# Swapping residues in an antibody against a GIN domain-containing protein

The target is a putative auto-transporter adhesin head GIN domain-containing protein, possibly a single domain of it, and the binder is an antibody Fv. All structures and binding effects here are model predictions, not experimental findings.

Target sequence: MKTTIKTLLTASLMAFALSSAVFITNVSAIEKDPDATMKISTFKKISVEGNVEVTIIQRNHSGISYANDNTGTAKVMQSGDHLKITSTSPEKAKLTVYVNDFYRIEASENAIVKTEGKLSTKYLQIFLTGNAHAEINTSSEGLYTVISDHANLKLSGSTDMHTLVMGKSQKLTIDKFAALKTNISSIETVAVEQELAAIK

Starting design: VH: QVQLQQSGAELVRAGSSVKMSCKASGYSFTDSFFNWVKQRPGQGLEWIGYIFAYIGVTSYNEKFKGKTTLTVDRSSSTAYMQLRSLTSEDAAVYFCARGPPPDGEGGYLPFDSWGQGTTLTVSS VL: DIQMTQTTSSLSASLGDRVTISCRASQDVSNRLNWYQQKPDGTVKLLIYYASNLQSGVPSRFSGSGSGTDYSLTISNLEHEDIATYFCQQHFGFVWTFGGGTKLEIK

Predicted complex (target, then binder):
Amino acid sequence: MKTTIKTLLTASLMAFALSSAVFITNVSAIEKDPDATMKISTFKKISVEGNVEVTIIQRNHSGISYANDNTGTAKVMQSGDHLKITSTSPEKAKLTVYVNDFYRIEASENAIVKTEGKLSTKYLQIFLTGNAHAEINTSSEGLYTVISDHANLKLSGSTDMHTLVMGKSQKLTIDKFAALKTNISSIETVAVEQELAAIK
Amino acid sequence: QVQLQQSGAELVRAGSSVKMSCKASGYSFTDSFFNWVKQRPGQGLEWIGYIFAYIGVTSYNEKFKGKTTLTVDRSSSTAYMQLRSLTSEDAAVYFCARGPPPDGEGGYLPFDSWGQGTTLTVSS
Amino acid sequence: DIQMTQTTSSLSASLGDRVTISCRASQDVSNRLNWYQQKPDGTVKLLIYYASNLQSGVPSRFSGSGSGTDYSLTISNLEHEDIATYFCQQHFGFVWTFGGGTKLEIK
């Protein structure tokens, strides 16, 4: 006798094996009022995808709001410590994201990510794909950057150790950036992502 | 309990290839770096390279480029190393070792967990 | 590549002794140096990272020191379980290299 349907985690438990069902535990519409900062759970990783511009500001709390000059919309999804922002309008969505202790910035498609002020973290990862553009002012002990496809990165600030992975079609601007040590390698083979790139 | 479980010993003919595995238990697989280390009998340790499980980016010791291919399968939380064109110089114990997610003090560079090793013997 | 040299390949000591194992880098590695222990059964574990930080779960009788090109691992109050080979490793350069190892035996 099966009876119980639990809410909250639309828990279609094992019954339906909606195994392909999307597990969206925190999907929120961002308030249109630019003065209204939406509080969100603490996160350590951010991904920005589509026609979205994000300005990251480091604070003692996590939050997200539309910029004052925003004309687009975006969808915010959160899974664990990962915040994902995806455009939902043809107009560019412009957002401000408040971060605290975090370590990963991802941008893909045509996304733009900029910092306001300096990001002070022990470690920082920056992953850019597609035609993404990022302008990151950082102070870190370790910086790991992967720039692929036709993405470009402008770095300012400093780090102790910079591990840089890029190919020939990408652009890196570092004229205002200092590293005690930079270890450079080329993007040659990405064997594991063949199946992800060919998602059917 | 072992956090990194490597595949069993291999006896393989010279000139052929072998693929060994390293299965991780835990929920940090995709945020981790999986390193491979060679140890020949009576000799020290040699770093072969790593694969970053999240995006599949590899970094190889130049000495092992062309000899090795590192891959991951996220669905099974398993890292793999393939060695090709085997010679007697490839006979060794091969370790996998994890660089943890960067939210720790040491970041992803110290090898904070090691597999038990896979012994490779090469026959003529 | 940065070469790591452990000039002492084998060391004998008595229970309760204090031993120091040295490691020299061919260039400054800015404390990007780890120490590993390999037991006789082949198992390997991390002892020290960033030259002097003790890994969680490692006995406090292990300590690391040094800077620049010269680094040391010290084991105080030697115990039977400390019979092992000890390796230093740098992660400052592109290729992460190990020292040749120092085998510790208890007489």

Numbering runs sequentially along each chain and follows no antibody scheme.

The starting design lies across the target's strands and neighbouring loops. Heavy-chain Asp31 forms salt bridges with target Lys45 and Arg104, while heavy-chain Phe33, Tyr50, Phe52 and Tyr108 gather around target Tyr144. CDR-H2 also covers target Glu106 and Phe127, and CDR-H3 reaches target Tyr103 and Tyr123. The light chain meets the target around Asp160, Met161 and Asn183.

Each variant is built on, and compared with, the best design so far, called the working design.

## 1. Heavy-chain positions 56 and 102

The complex bearing heavy-chain p.Gly56Arg and p.Pro102Ala is predicted to be far looser than with the working design.

Gly56 in CDR-H2 only grazes target Val190 and Glu193, while Pro102 in CDR-H3 rests against target Tyr103 and Tyr123. Glycine and proline both shape loops, so either swap could disturb the backbone. The variant has no reliable pose to confirm this.

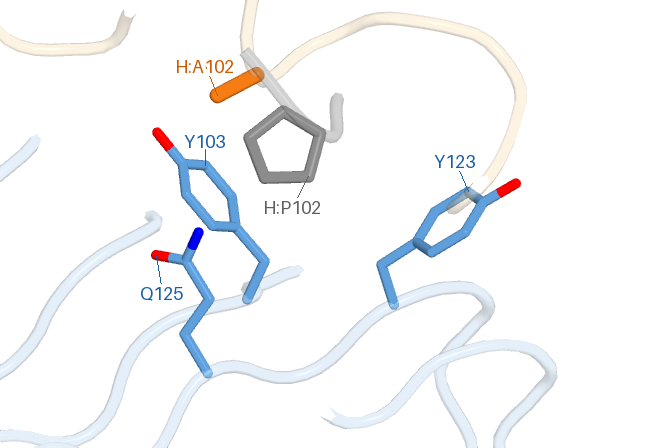
Heavy-chain p.Pro102Ala overlaid on the earlier pose, with the old side chain gray, the new one orange, and target Tyr103, Tyr123 and Gln125 blue. In every panel, a dashed line is a polar contact in that particular model; the text goes by what most predictions agree on, which may be fewer bonds.

## 2. Heavy-chain positions 54 and 57

Once heavy-chain p.Tyr54Glu and p.Val57Met are in the sequence, predicted affinity is much lower.

Tyr54 lies against target Arg104, Glu106 and Phe127 and hydrogen-bonds to Glu106; Val57 touches target Val165. No dependable pose emerges, but glutamate would remove a ring and put like charges together, and methionine may be too long.

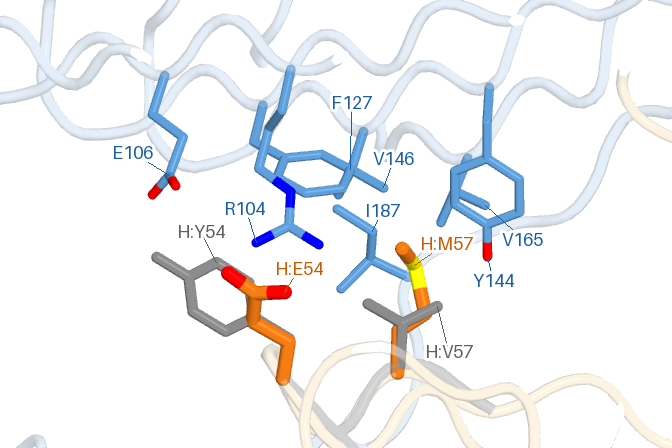
Heavy-chain p.Tyr54Glu and p.Val57Met on the earlier pose, with target Arg104, Glu106, Phe127 and Val165.

## 3. Heavy-chain positions 104 and 108

Against the target, the heavy-chain p.Gly104Asp and p.Tyr108Phe variant is predicted to perform far worse than the working design.

In CDR-H3, Gly104 brushes target Tyr123 and Tyr108 leans on target Tyr144. Phenylalanine keeps the ring, so those contacts hardly explain why placement becomes uncertain. Lost glycine flexibility or the missing hydroxyl may matter.

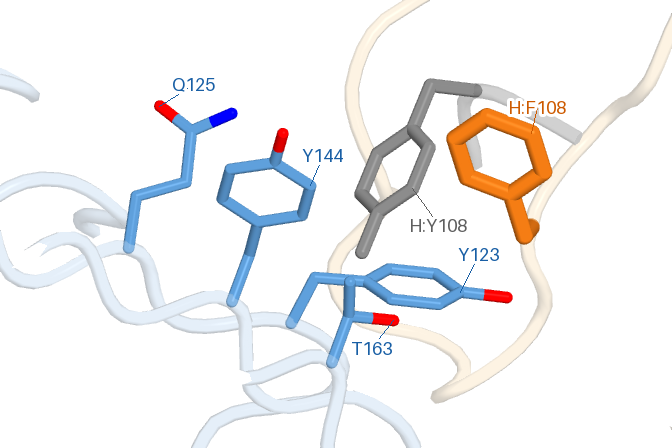
Heavy-chain p.Tyr108Phe on the earlier pose, with target Tyr123, Gln125, Tyr144 and Thr163.

## 4. Heavy-chain position 57 and light-chain position 92

The complex bearing heavy-chain p.Val57Ala and light-chain p.Phe92Gln is predicted to be about as tight as with the working design, which stays in place.

Ala57 only skims target Tyr144 and Val165. Gln92 keeps little of the phenylalanine's packing on target Met161 and Lys181, and the backbone hydrogen bond to target Asn183 goes. The pose shifts, costing heavy-chain Tyr50 and Tyr54 some contacts. Gains may compensate: light-chain Arg32 pairs with target Glu141, and light-chain Phe94 settles against target Met161 and Lys181.

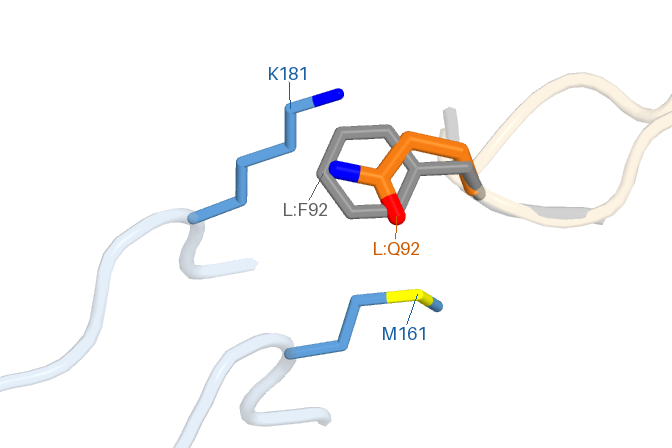
Light-chain p.Phe92Gln near target Met161 and Lys181, with the old binder overlaid on the new pose.

## 5. Heavy-chain position 31 and light-chain position 92

With heavy-chain p.Asp31Asn and light-chain p.Phe92Tyr in the sequence, expected affinity drops sharply.

Asparagine resembles aspartate in shape but lacks the charge for salt bridges to target Lys45 and Arg104. Tyrosine adds a hydroxyl to the ring beside target Met161. The lost charge is a plausible cause, though without a trustworthy pose the two swaps are hard to separate.

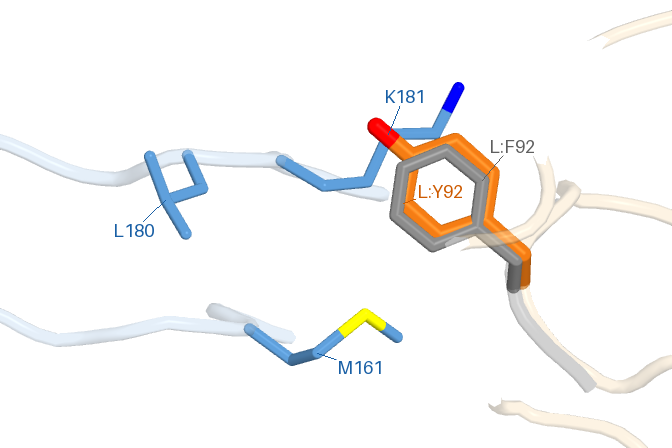
Light-chain p.Phe92Tyr on the earlier pose, with target Met161, Leu180 and Lys181.

## 6. Heavy-chain positions 31 and 50

The heavy-chain p.Asp31Tyr and p.Tyr50Phe variant is predicted to perform far worse than the working design.

Both swaps remove a polar partner: the carboxylate facing target Lys45 and Arg104, and the hydroxyl available to bond with target Tyr144. Either loss could explain why no convincing pose appears.

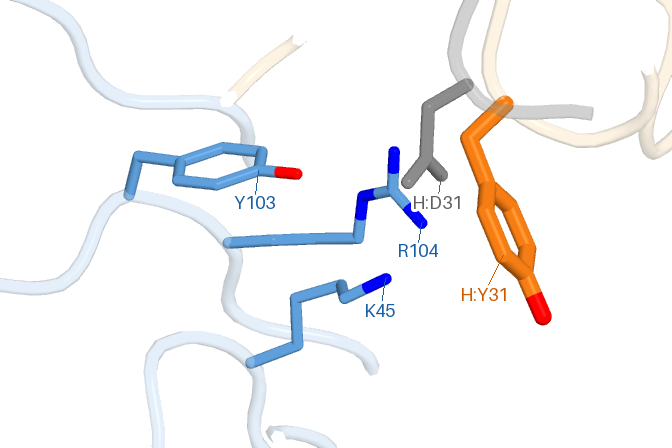
Heavy-chain p.Asp31Tyr on the earlier pose, with target Lys45, Tyr103 and Arg104.

## 7. Heavy-chain position 55 and light-chain positions 32 and 92

The complex bearing heavy-chain p.Ile55Thr with light-chain p.Arg32Lys and p.Phe92Ile is predicted to be looser than with the working design.

Thr55 trades packing on target Phe127 and Val146 for a hydrogen bond to target Tyr144. Lys32 keeps the salt bridge to target Asp160 and adds target Glu141, but Ile92 scarcely reaches target Met161. As the pose shifts, heavy-chain Tyr50 loses its hydrogen bond and heavy-chain Tyr54 its packing on target Arg104 and Glu106. The new contacts apparently do not repay these losses.

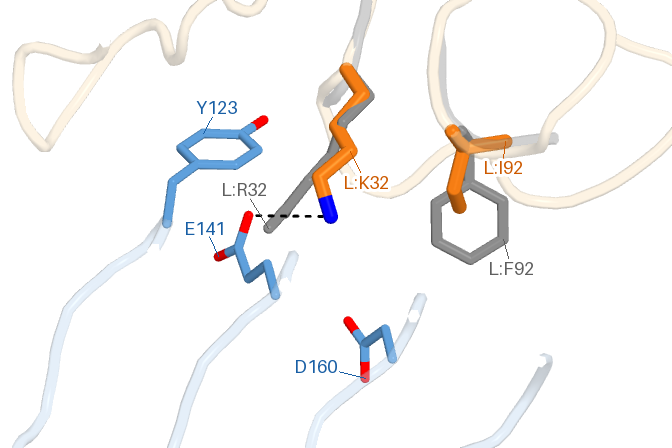
Light-chain p.Arg32Lys and p.Phe92Ile with target Tyr123, Glu141 and Asp160, the old binder overlaid on the new pose.

## 8. Heavy-chain positions 56, 102 and 108

Once heavy-chain p.Gly56Lys, p.Pro102Thr and p.Tyr108Ala are in the sequence, predicted affinity is far lower.

The variant cannot be placed with confidence. It gives up the proline against target Tyr103 and Tyr123 and the ring against target Tyr144. As in variant 1, positions 56 and 102 change together, so their effects remain entangled.

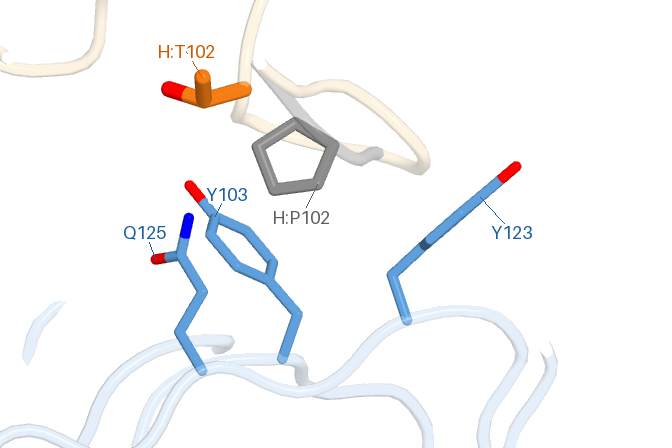
Heavy-chain p.Pro102Thr on the earlier pose, with target Tyr103, Tyr123 and Gln125.

## 9. Heavy-chain positions 54 and 108

Against the target, the heavy-chain p.Tyr54Gly and p.Tyr108Phe variant is expected to fall far short of the working design.

Glycine leaves no side chain to cover target Arg104, Glu106 and Phe127, and the pose is unresolved. Together with variant 2, this suggests Tyr54 matters, although p.Tyr108Phe also accompanies a large drop in variant 3.

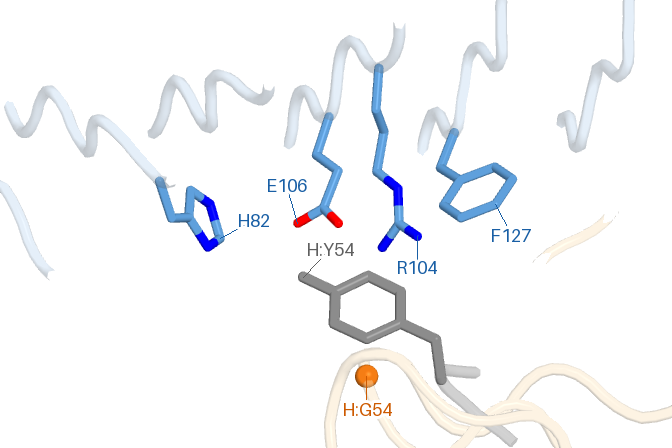
Heavy-chain p.Tyr54Gly with target Arg104, Glu106 and Phe127.

## 10. Heavy-chain positions 55 and 102 and light-chain position 92

The complex bearing heavy-chain p.Ile55Thr and p.Pro102Leu with light-chain p.Phe92Leu is predicted to be much looser than with the working design.

Threonine offers target Phe127 and Val146 less nonpolar surface. The leucines are hydrophobic, but reproduce neither proline's rigidity beside target Tyr103 nor phenylalanine's flat face beside target Met161. With no firm pose, these remain possible causes only.

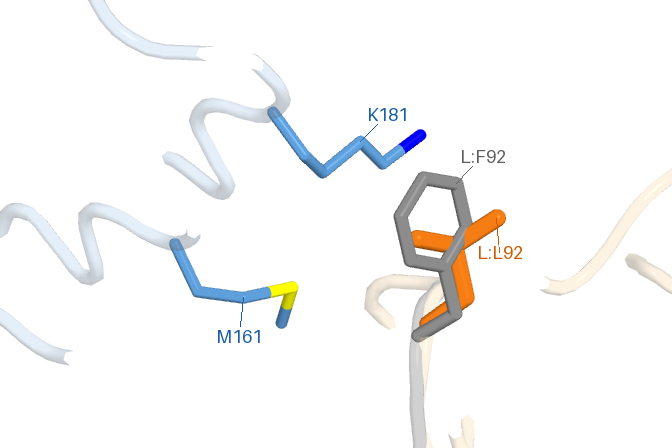
Light-chain p.Phe92Leu on the earlier pose, with target Met161 and Lys181.

## 11. Heavy-chain positions 31, 33 and 105

With heavy-chain p.Asp31Arg, p.Phe33Glu and p.Glu105Tyr in the sequence, computed affinity falls steeply.

No credible pose results. Arg31 would bring positive charge to target Lys45 and Arg104, and Glu33 would replace a ring against target Tyr144 with a carboxylate. Glu105 bonds to target Tyr123 through its backbone, so that swap is harder to interpret.

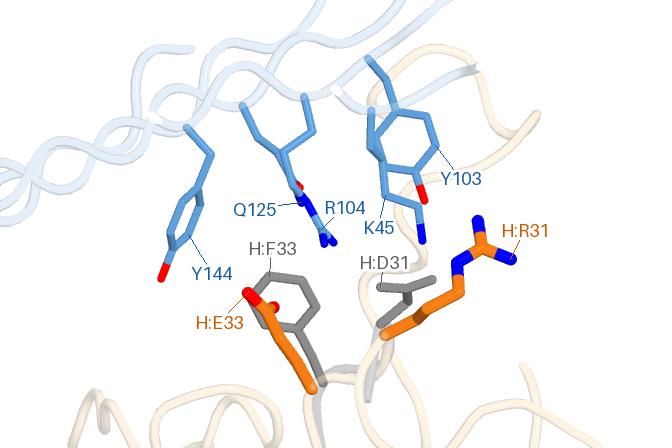
Heavy-chain p.Asp31Arg and p.Phe33Glu on the earlier pose, with target Lys45, Arg104 and Tyr144.

## 12. Light-chain positions 32 and 94

The light-chain p.Arg32Lys and p.Phe94Tyr variant is predicted to perform far worse than the working design.

Arg32 pairs with target Asp160 and lies against target Met161, while Phe94 rests on target Asn183 and Ser185. Both swaps are conservative, and lysine keeps the salt bridge in variant 7, so the contacts do not explain the doubtful pose.

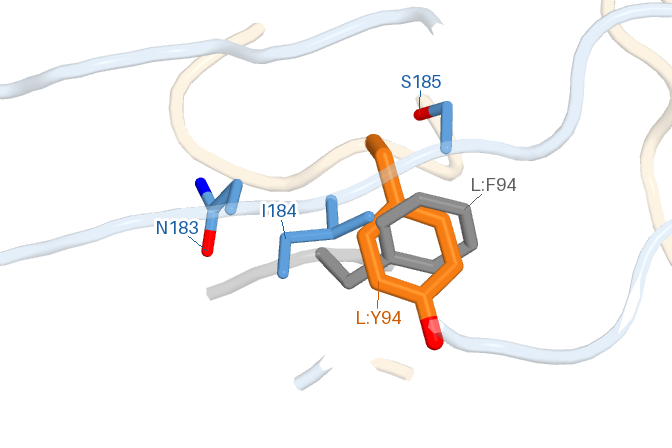
Light-chain p.Phe94Tyr with target Asn183, Ile184 and Ser185.

## 13. Heavy-chain positions 31 and 55 and light-chain position 92

The complex bearing heavy-chain p.Asp31Asn and p.Ile55Thr with light-chain p.Phe92Ile is predicted to be far looser than with the working design.

Variant 7 shares the last two swaps and still has a defined pose, which this one lacks. That points toward the lost charge opposite target Lys45 and Arg104, though the variants also differ at light-chain position 32.

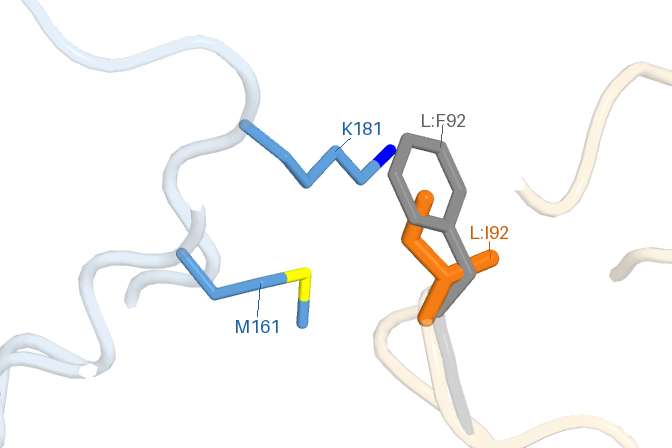
Light-chain p.Phe92Ile on the earlier pose, with target Met161 and Lys181.

## 14. Heavy-chain position 55 and light-chain position 94

Once heavy-chain p.Ile55Arg and light-chain p.Phe94Arg are in the sequence, predicted affinity is higher. Both swaps enter the working design.

Arg55 gives up isoleucine's contact with target Val146 but still lies against target Phe127 and adds a salt bridge to target Glu106. Arginine's long stalk and charged tip seem suited to a ring beside an acid. Arg94 leaves target Ser185, stays against target Asn183 and gains a backbone hydrogen bond to it.

Elsewhere, heavy-chain Phe52 reaches target Gln125 and heavy-chain Tyr108 hydrogen-bonds to target Thr163. Neither swap can be credited alone.

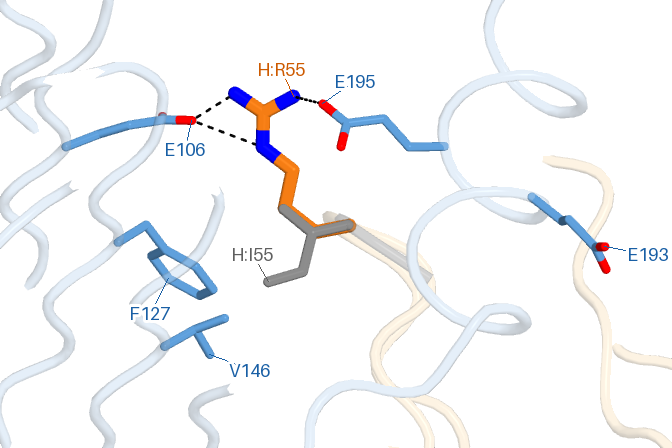
Heavy-chain p.Ile55Arg with target Glu106, Phe127 and Val146.

## 15. Heavy-chain position 57 and light-chain position 93

Against the target, the heavy-chain p.Val57Tyr and light-chain p.Gly93Thr variant is predicted to perform far worse than the new working design.

Val57 now nestles against target Val146 and Val165, and Gly93 lightly touches target Lys181 and Asn183. The variant has no dependable pose. Crowding at position 57 would fit the results with methionine, alanine and tyrosine, but threonine could also strain CDR-L3.

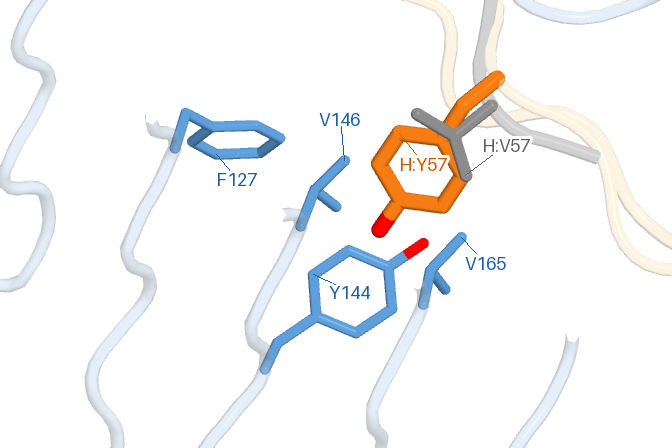
Heavy-chain p.Val57Tyr on the earlier pose, with target Phe127, Tyr144, Val146 and Val165.

## 16. Heavy-chain positions 50 and 55

The complex bearing heavy-chain p.Tyr50Thr and p.Arg55Ser is predicted to be much looser than with the working design.

Neither short side chain holds a lasting contact. The hydrogen bond to target Tyr144 disappears, as do the salt bridge to target Glu106 and arginine's packing on target Phe127. In the shifted pose, light-chain Arg94 bonds to the backbone of target Ile184 instead of holding its bond to target Asn183. Reach seems to matter as well as polarity.

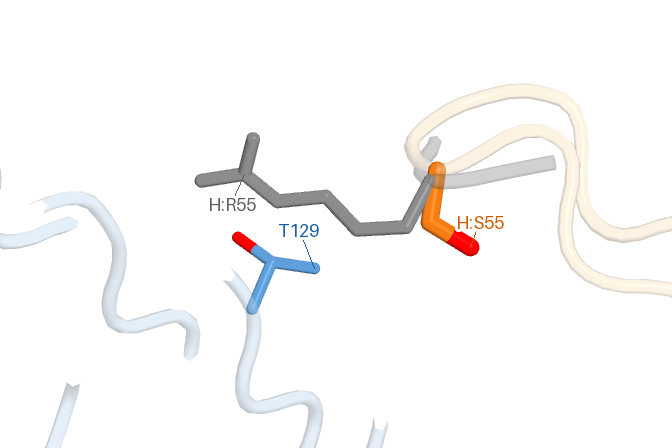
Heavy-chain p.Arg55Ser with target Thr129, the old binder overlaid on the new pose.

## 17. Heavy-chain positions 52 and 58 and light-chain position 96

With heavy-chain p.Phe52Leu and p.Thr58Ile and light-chain p.Trp96Pro in the sequence, predicted affinity rises. All three swaps join the working design.

Leu52 keeps the contacts with target Phe127 and Tyr144 but lets go of target Gln125. Ile58 grazes target Glu188, where threonine had no stable contact, and neither residue at light-chain position 96 steadily touches the target. These contacts do not explain the gain; altered loop shape is one possibility.

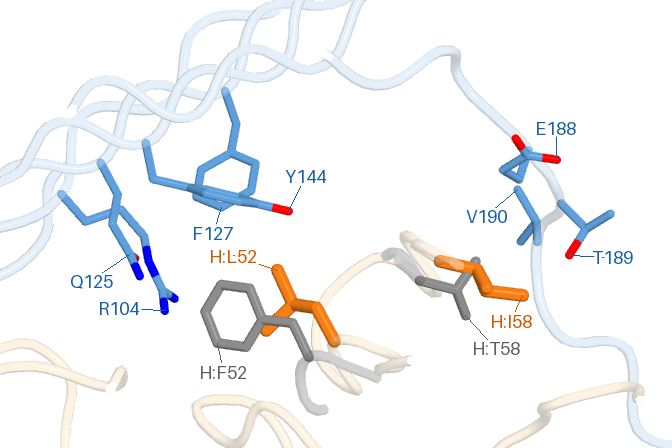
Heavy-chain p.Phe52Leu and p.Thr58Ile with target Gln125, Phe127, Tyr144 and Glu188.

## The resulting design

Variant 17 is the best overall, with a confidently modelled interface and far better predicted binding than the start. It carries heavy-chain p.Phe52Leu, p.Ile55Arg and p.Thr58Ile, and light-chain p.Phe94Arg and p.Trp96Pro.

Final design: VH: QVQLQQSGAELVRAGSSVKMSCKASGYSFTDSFFNWVKQRPGQGLEWIGYILAYRGVISYNEKFKGKTTLTVDRSSSTAYMQLRSLTSEDAAVYFCARGPPPDGEGGYLPFDSWGQGTTLTVSS VL: DIQMTQTTSSLSASLGDRVTISCRASQDVSNRLNWYQQKPDGTVKLLIYYASNLQSGVPSRFSGSGSGTDYSLTISNLEHEDIATYFCQQHFGRVPTFGGGTKLEIK

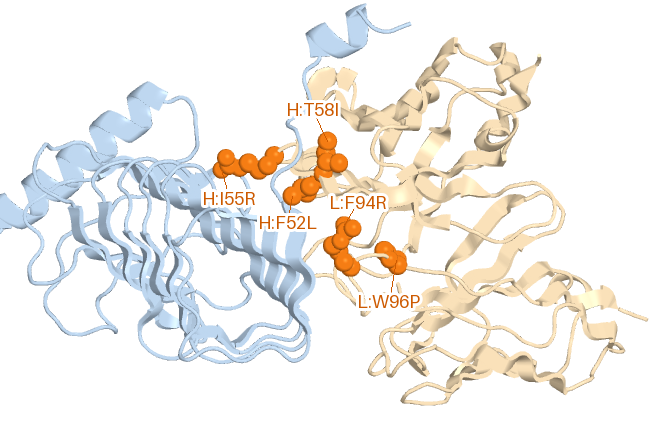
The whole final complex, with the target pale blue, the binder pale orange and side chains that differ from the start as orange spheres.

## What this target wants

The predictions favor a hydrophobic centre on target Phe127 and Tyr144, supplied by heavy-chain Phe33, Tyr50, Leu52 and Tyr54, with the tyrosines also hydrogen-bonding to target Tyr144 and Glu106. Position 52 need not be aromatic, and heavy-chain position 57 appears to suit a small side chain beside target Val146 and Val165.

Around that centre, they favor matched charges: heavy-chain Asp31 for target Lys45 and Arg104, heavy-chain Arg55 for target Glu106, and light-chain Arg32 for target Asp160. The final model also pairs heavy-chain Asp103 with target Lys44 and heavy-chain Lys65 with target Glu188.

At the edges, heavy-chain Pro102 rests on target Tyr103, the CDR-H3 backbone bonds to target Tyr123, and light-chain Phe92 and Arg94 hold the stretch around target Asn183. Phe92 can give way to glutamine in at least one combination.

The predictions argue against removing the charge at heavy-chain position 31, replacing heavy-chain Tyr50, Tyr54 or Pro102, putting short polar residues at heavy-chain position 55, or enlarging heavy-chain position 57. Since every variant combines swaps, each of these preferences is an inference.